# Nanobody mutations against a dinitrogenase iron-molybdenum cofactor biosynthesis domain-containing protein

The target was a dinitrogenase iron-molybdenum cofactor biosynthesis domain-containing protein.

Target sequence: MKVCIPIEGTMVSQHFGHTPEFLIVTIEDGKAVSRKVEKSPGHEPGLLPKLMASWGVTHVITGGLGRRALDMFEERNIRVISGVSGTADEALESFLGGKLVAGENMCDH

Starting nanobody (the binder, numbered sequentially): DVQLVESGGGLVQPGGSLRLSCAASESIISINQMAWYRQGPGEQRELVAVITTDGIPVYADSVKGRFTISRDNAKNMVYLLMSNLRPEDTAVYYCNRGWSAPWGQGTQVTVSS

The predicted pose of the binder on its target:
């Protein structure tokens, strides 16, 4: 399992497509075994969902994302948990504990 | 900081080919992505292609099927093979590991009709 969290500093980004960085976490047996921060390659329509798929991402945890990106993730069977706030570490901990609840997607188009 | 130097640009006729090279000052094997960007006259810089450490490429729709990105981790090189070039491909091409400063000088590609 590989989780992508768009981040701004330590905080979960509210704007997946415009985030400066992504936290990429590899999970094995319910434990985070690798954590990497990746710079965004930039803002190109439709490219980021393809990139996440090529990285083997299975889950996206974000504050918000655009409808096009959501559709592309769903087409690739990548699960999206949106409406998440707070630090990326808090979101990841809640996800691993089975406590992470999707909130309203606050994407500004 | 890894330094990146672009080369291989030039003047080419429509339908022609060029191979761009990006030389890194240190090992790129631990860098999860390397990318090519371009900026045409009076235009914003745009992402062209990305390649992962495992060699999986992702392309912008405007260049898919015509451009090939590759990387040689042993030589610390990233390449962009451009085929079937069009006048709209005229730009300064940049190599980087993400959308962030610093940017190199780039390499000019000019496709003249």
């Amino acid at each position: 399992m590989k989780v992508c969290i768009p981040i701004e500093g330590t905080m979960v980004s509210q704007h997946f497509g415009h985030t400066p960085e992504f936290l990429i976490v590899t999970i094995e047996d319910g434990k985070a075994v690798s954590r990497k921060v990746e710079k965004s390659p930039g803002h190109e329509p439709g490219l980021l969902p393809k990139l996440m798929a090529s990285w083997g991402v299975t889950h996206v945890i974000t504050g918000g994302l655009g409808r096009r990106a959501l559709d592309m993730f769903e087409e690739r069977n990548i699960r999206v948990i949106s409406g998440v706030s707070g630090t990326a570490d808090e979101a990841l901990e809640s996800f691993l504990g089975g406590k992470l609840v999707a909130g309203e997607n606050m994407c500004d188009h | 900081d890894v330094q990146l130097v672009e080369s291989g640009g030039g003047l080419v006729q429509p339908g022609g080919s060029l191979r761009l090279s990006c030389a890194a000052s240190e090992s790129i094997i631990s860098i999860n992505q390397m990318a090519w960007y371009r900026q045409g006259p009076g235009e914003q810089r745009e992402l062209v292609a990305v390649i992962t450490t495992d060699g999986i490429p992702v392309y912008a729709d405007s260049v898919k099927g015509r451009f090939t990105i590759s990387r040689d981790n042993a030589k610390n090189m990233v390449y962009l093979l451009m085929s079937n070039l069009r006048p709209e491909d005229t730009a300064v091409y940049y190599c980087n590991r993400g959308w962030s400063a610093p940017w190199g000088q780039g390499t000019q590609v000019t496709v003249s009709s």

All structures and binding outcomes below were computed, and none was measured experimentally.

## 1. Gln33Met/Gly98Thr

The binder mutations Gln33Met/Gly98Thr gave a predicted gain over the starting design, and this candidate became the template. In CDR1, Gln33 had hydrogen-bonded to the backbone of target Lys39, whereas Met33 lay against target Pro41 and Trp55. In CDR3, Gly98 had only grazed target Ser40 and Pro41, whereas Thr98 packed against target Lys39. Added nonpolar contact at either site may have helped.

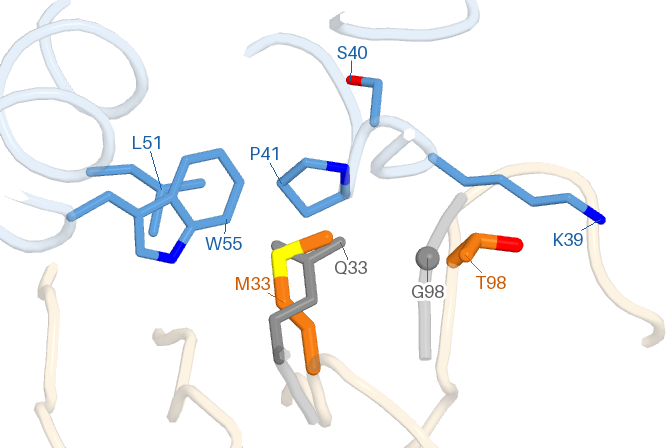
Gln33Met/Gly98Thr, with old side chains in gray, new ones in orange, and target Lys39, Pro41 and Trp55 in blue. In every panel, a dashed line is a polar contact in that particular model; the text goes by what most predictions agree on, which may be fewer bonds.

## 2. Val58Thr/Thr98Arg

Val58Thr/Thr98Arg caused a large predicted loss, and the binder could not be placed reliably. Val58 in CDR2 had rested against target Leu47, Lys50 and Leu51. Threonine would bring a hydroxyl into that largely nonpolar patch, while Arg98 might be repelled by target Lys39.

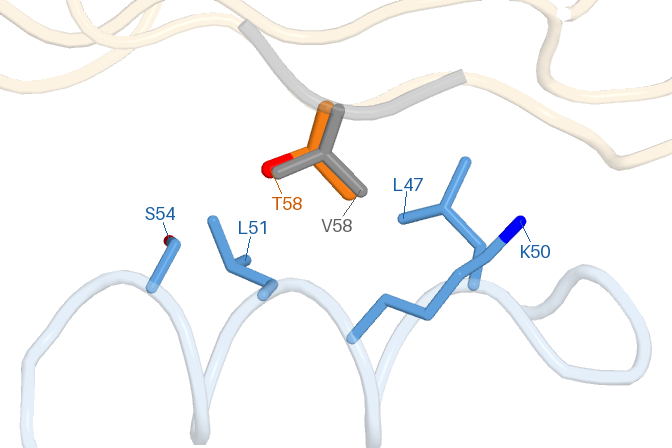
Val58Thr beside target Leu47, Lys50 and Leu51.

## 3. Ile29Leu/Ile31Lys

With Ile29Leu/Ile31Lys, computed binding went up, and both mutations were retained. Neither CDR1 position touched the target consistently before or after, and neighboring Asn32 lost its hydrogen bond and packing with target Glu38. The contacts did not explain the gain.

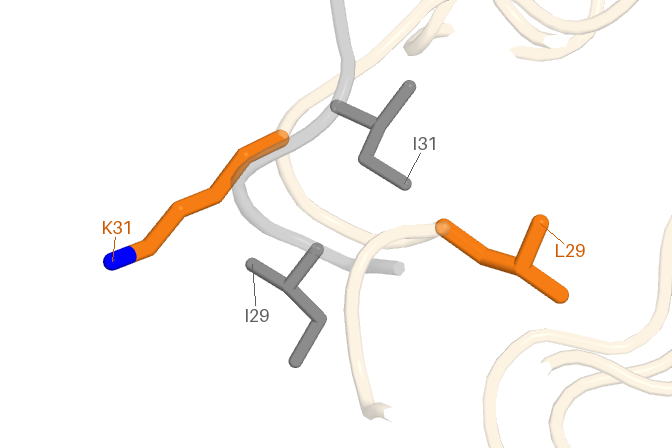
Ile29Leu/Ile31Lys, with no target residue near enough to draw.

## 4. Thr52Asp/Ile56Val

Thr52Asp/Ile56Val produced a predicted loss. In CDR2, Thr52 had skimmed target Leu51, Ser54 and Trp55, of which Asp52 reached only Trp55. Position 56 stayed marginally in touch with target Ser54, and binder Val50 gained packing with target Leu47. A carboxylate beside nonpolar side chains may have been poorly solvated.

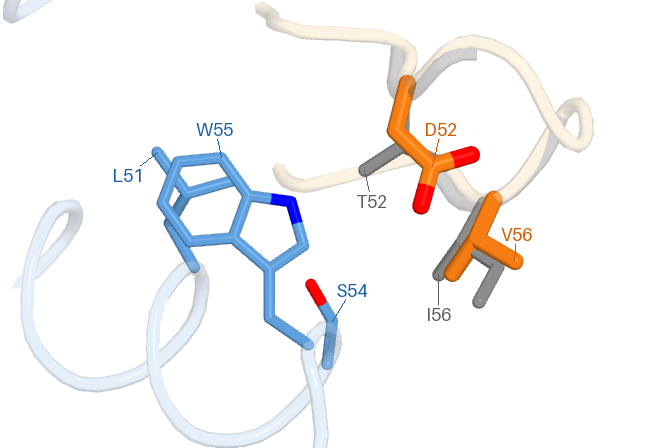
Thr52Asp/Ile56Val near target Leu51, Ser54 and Trp55.

## 5. Met33Gln/Thr98Gly

The reversion Met33Gln/Thr98Gly lowered computed binding. Gln33 recovered its hydrogen bond to the backbone of target Lys39 but gave up methionine's packing with target Pro41, Leu51 and Trp55. Gly98 no longer packed against target Lys39, and binder Arg97 now lay near that like charge. As in candidate 1, the packing pair was preferred.

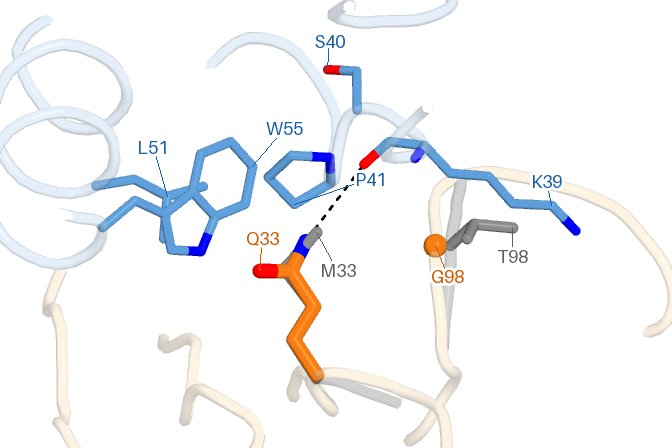
Met33Gln/Thr98Gly with target Lys39, Pro41, Leu51 and Trp55.

## 6. Val58Trp/Tyr59Leu

After Val58Trp/Tyr59Leu, computed binding fell sharply, leaving no dependable model of the complex. Tryptophan may have been too bulky for valine's place against target Leu47, Lys50 and Leu51. Tyr59 in CDR2 had bonded to target Lys50 through its own backbone, which leucine could in principle also do.

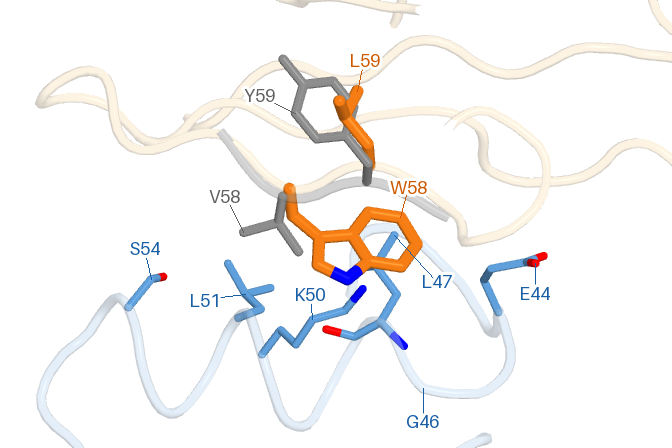
Val58Trp/Tyr59Leu superposed on the template's pose, with target Leu47, Lys50 and Leu51.

## 7. Thr52Leu/Val58Ala

Thr52Leu/Val58Ala brought a large predicted loss, and the binder's orientation became uncertain. Alanine would cover less of target Leu47 and Leu51 than valine had, and Leu52 might crowd a site that threonine had only brushed. The two effects could not be separated.

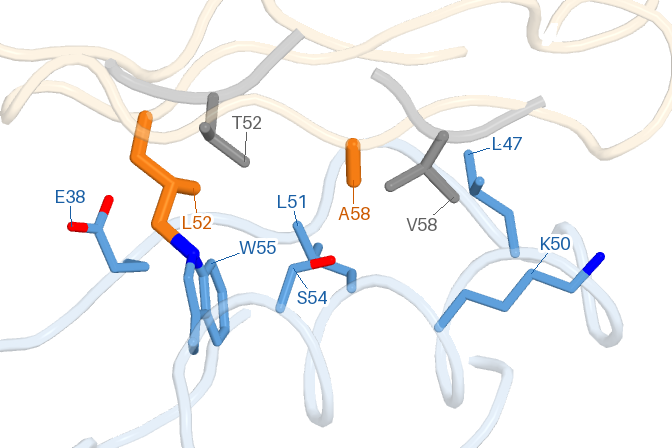
Thr52Leu/Val58Ala near target Leu47, Leu51 and Trp55.

## 8. Val58Gln/Tyr59Glu

For Val58Gln/Tyr59Glu, computed binding went down. Gln58 still packed against target Lys50 and added a hydrogen bond to target Ser54, but lost target Leu47 and Leu51. Glu59 kept the backbone bond to target Lys50, and binder Val50 picked up target Leu47. The new contacts apparently did not make up for valine's hydrophobic packing.

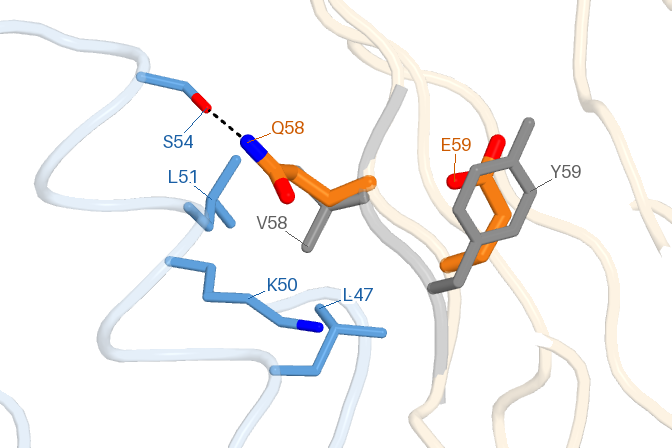
Val58Gln/Tyr59Glu beside target Leu47, Lys50, Leu51 and Ser54.

## 9. Thr98Gly/Trp99Pro

Thr98Gly/Trp99Pro yielded a predicted gain and became the template. Gly98 gave up packing with target Lys39 and only brushed target Ser40. Trp99 had rested on target Gly42, while Pro99 covered both target Pro41 and Gly42. Proline's compact ring may have fitted this target loop and stiffened CDR3, although its contribution was not isolated.

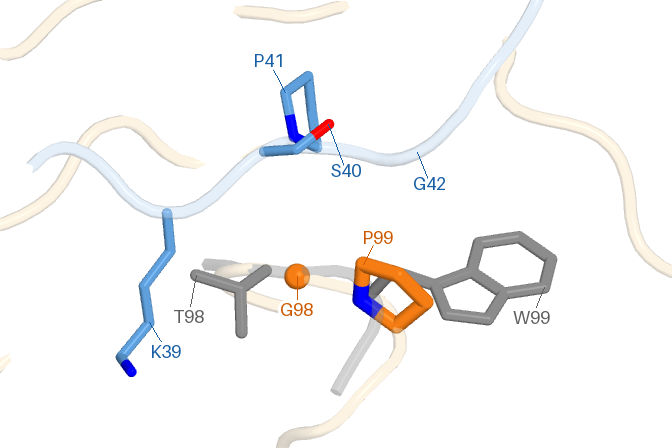
Thr98Gly/Trp99Pro along target Lys39, Ser40, Pro41 and Gly42.

## 10. Met33Gln/Ala101Ser

Met33Gln/Ala101Ser led to a predicted loss. Position 33 again traded packing with target Pro41, Leu51 and Trp55 for a hydrogen bond to the backbone of target Lys39. This was the likelier cause, since neither residue at CDR3 position 101 made a lasting contact.

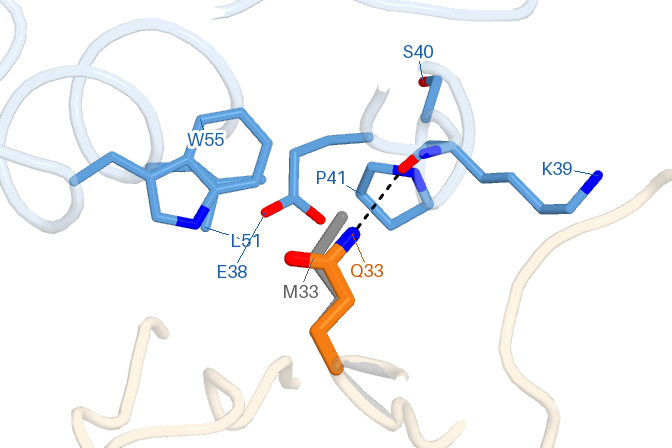
Met33Gln with target Lys39, Pro41, Leu51 and Trp55.

## 11. Met33Asp/Thr53Trp

With Met33Asp/Thr53Trp, computed binding dropped steeply, and no reliable placement emerged. Aspartate would replace methionine's nonpolar packing with a negative charge near target Glu38. In CDR2, Thr53 had scarcely reached target Lys36, and tryptophan's bulk there may have added to the penalty.

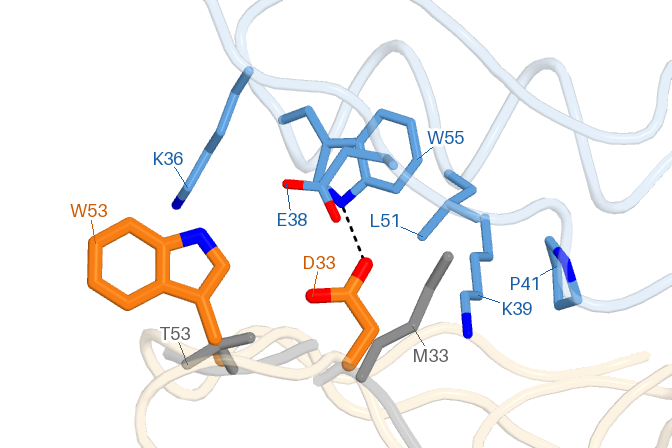
Met33Asp/Thr53Trp near target Lys36, Glu38, Pro41 and Trp55.

## 12. Ile56Trp/Pro99Arg

Ile56Trp/Pro99Arg resulted in a large predicted loss. Ile56 had packed against target Ser54, which Trp56 only grazed. Arg99 still lay on target Pro41 and Gly42, and binder Ser100 gained a hydrogen bond to target Lys39. These modest changes did not account for the size of the loss, though losing proline's rigidity might have contributed.

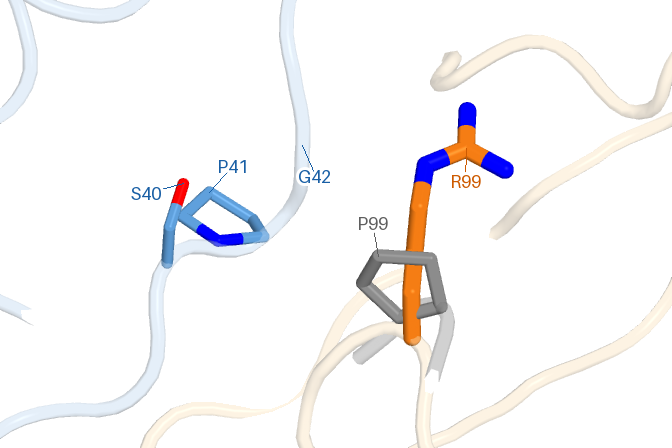
Pro99Arg beside target Ser40, Pro41 and Gly42.

## 13. Met33Asn/Gly98Asp

Met33Asn/Gly98Asp raised computed binding, and the candidate became the template. Asn33 exchanged packing with target Pro41, Leu51 and Trp55 for a hydrogen bond to target Glu38. Where glycine had merely skimmed target Ser40, Asp98 packed against target Lys39. An amide suits a carboxylate partner and an acid complements lysine, so either mutation could have helped, although no salt bridge was modelled for Asp98.

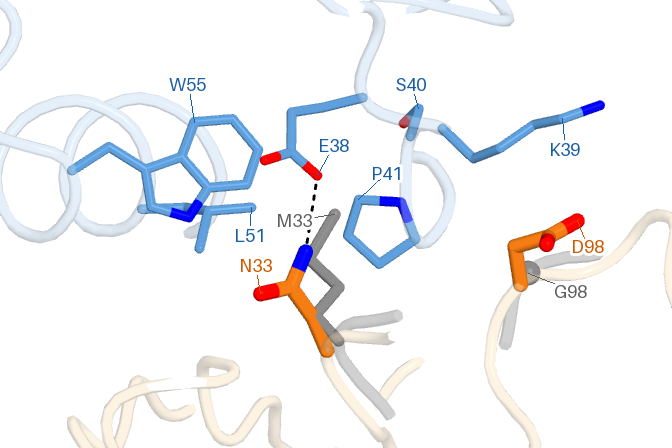
Met33Asn/Gly98Asp with target Glu38, Lys39, Pro41 and Trp55.

## 14. Ile56Gln/Asp98Glu

Ile56Gln/Asp98Glu gave a large predicted loss, with no well-defined complex. Glutamine may have disturbed the packing against target Ser54, or glutamate, one methylene longer than aspartate, may have fitted poorly against target Lys39. Conserving the charge was not enough to protect this candidate.

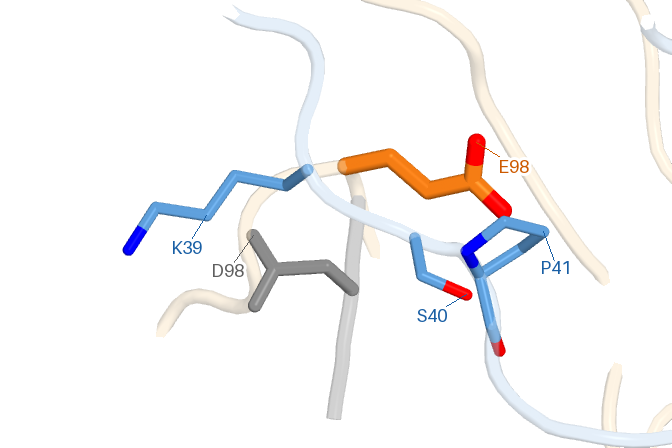
Asp98Glu superposed on the template's pose, with target Lys39, Ser40 and Pro41.

## 15. Asp98Gly/Pro99Ile

Following Asp98Gly/Pro99Ile, computed binding went down markedly. Gly98 lost the packing with target Lys39, and Ile99 sat on target Gly42 instead of Pro41. CDR3 thus gave up its earlier contacts at both positions and probably became more flexible.

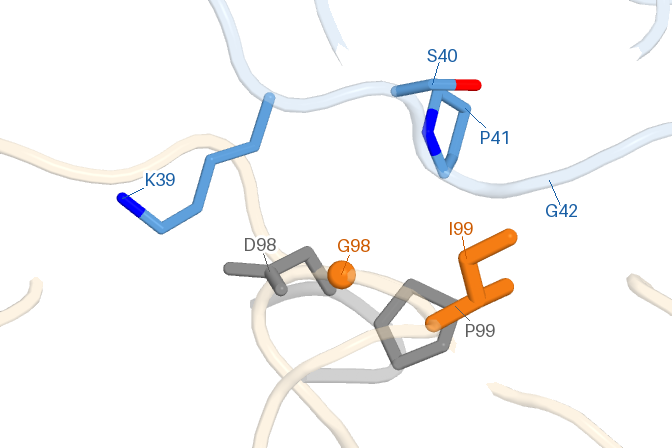
Asp98Gly/Pro99Ile along target Lys39, Pro41 and Gly42.

## 16. Ile56Asn/Tyr59Glu

Ile56Asn/Tyr59Glu left computed binding essentially unchanged, and the template was kept. Asn56 touched target Ser54 more lightly than isoleucine had, and Glu59 preserved the backbone hydrogen bond to target Lys50. Neither original side chain appeared essential.

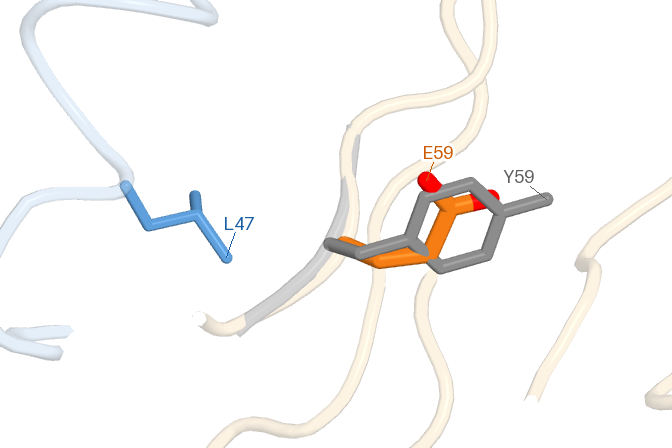
Tyr59Glu near target Leu47.

## 17. Asn33Asp/Ile56Tyr

Asn33Asp/Ile56Tyr incurred a large predicted loss, and the binding geometry was unresolved. Unlike asparagine, a charged aspartate cannot donate a side-chain hydrogen bond to target Glu38 and would be expected to repel it. However, a bulky Tyr56 near target Ser54 may also have been responsible.

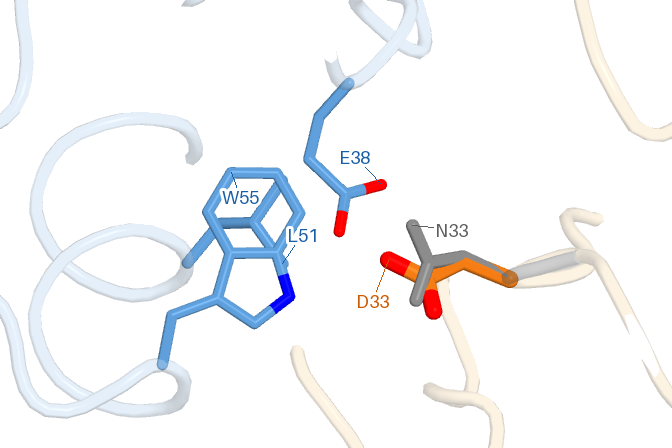
Asn33Asp superposed on the template's pose, with target Glu38, Leu51 and Trp55.

## 18. Asp98Gly/Pro99Trp

Asp98Gly/Pro99Trp reduced computed binding. These positions lost their packing with target Lys39 and Pro41. Trp99 instead lay on target Gly42 and formed a backbone-to-backbone hydrogen bond with target Ser40, while binder Asn32 bonded to target Lys39. Those bonds may explain why the loss was smaller than in candidate 15, which differed only in having Ile99.

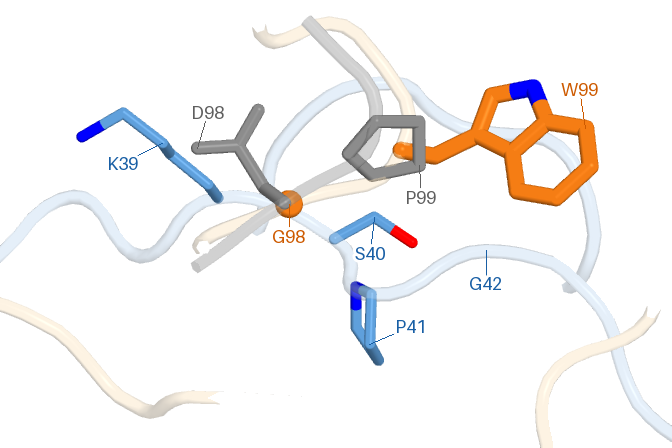
Asp98Gly/Pro99Trp along target Lys39, Ser40, Pro41 and Gly42.

## 19. Tyr59Phe/Pro99Leu

Tyr59Phe/Pro99Leu produced a large predicted loss. Phe59 kept the backbone bond to target Lys50, and Leu99 reached target Gly42 as well as Pro41, so the contacts offered no explanation. Since position 59 had tolerated glutamate in candidate 16, removal of proline's backbone constraint was the more plausible cause.

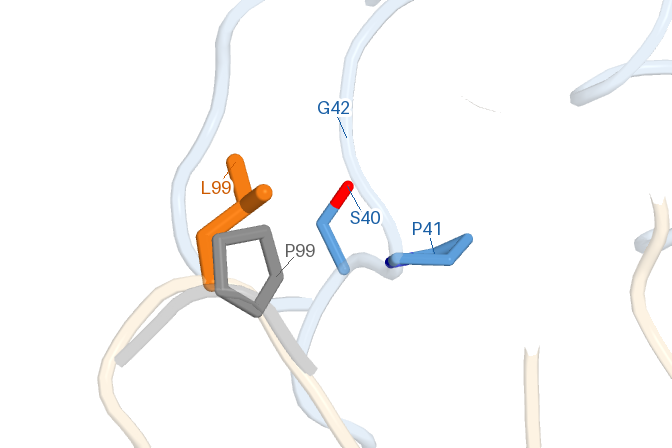
Pro99Leu beside target Ser40, Pro41 and Gly42.

## Final design and the target's preferences

Candidate 13 was the best overall, with a confidently modelled interface and a large predicted gain over the starting design, from which it differed by Ile29Leu/Ile31Lys/Gln33Asn/Gly98Asp/Trp99Pro.

Final sequence: DVQLVESGGGLVQPGGSLRLSCAASESILSKNNMAWYRQGPGEQRELVAVITTDGIPVYADSVKGRFTISRDNAKNMVYLLMSNLRPEDTAVYYCNRDPSAPWGQGTQVTVSS

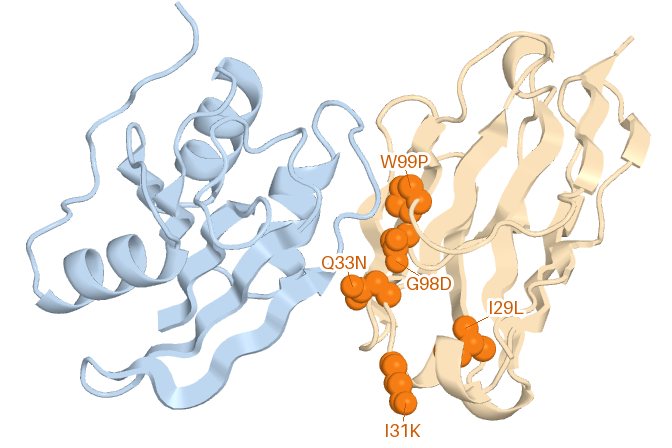
The final complex, with the target in pale blue, the binder in pale orange and side chains that differ from the start as orange spheres.

The predictions favored a binder that surrounded target Pro41 with nonpolar surfaces, supplied by framework Tyr37 and Leu47, CDR2 Val50 and CDR3 Pro99. Tyr37 also hydrogen-bonded to that target proline's backbone. Along the target helix, binder Val58 covered target Leu47, Lys50 and Leu51, the backbone of binder Tyr59 bonded to target Lys50, and framework Asp61 formed salt bridges with target Lys50 and Arg68.

At the mutated binder positions, the predictions favored a medium-sized hydrophobic residue at 58 and proline at 99. Every candidate that replaced Val58 or Pro99 lost computed binding, although each carried a second mutation. Neutral Asn33 facing target Glu38, together with acidic Asp98 against target Lys39, was preferred, with methionine's packing an alternative at 33. Leu29 and Lys31 were favored as a pair without steady target contact, while positions 56 and 59 tolerated asparagine and glutamate.

The predictions argued against polar, smaller or much larger residues at 58 and against replacing Pro99. More tentatively, given the paired mutations, they disfavored aspartate at 33, aromatic bulk at 56, and long charged side chains at 98.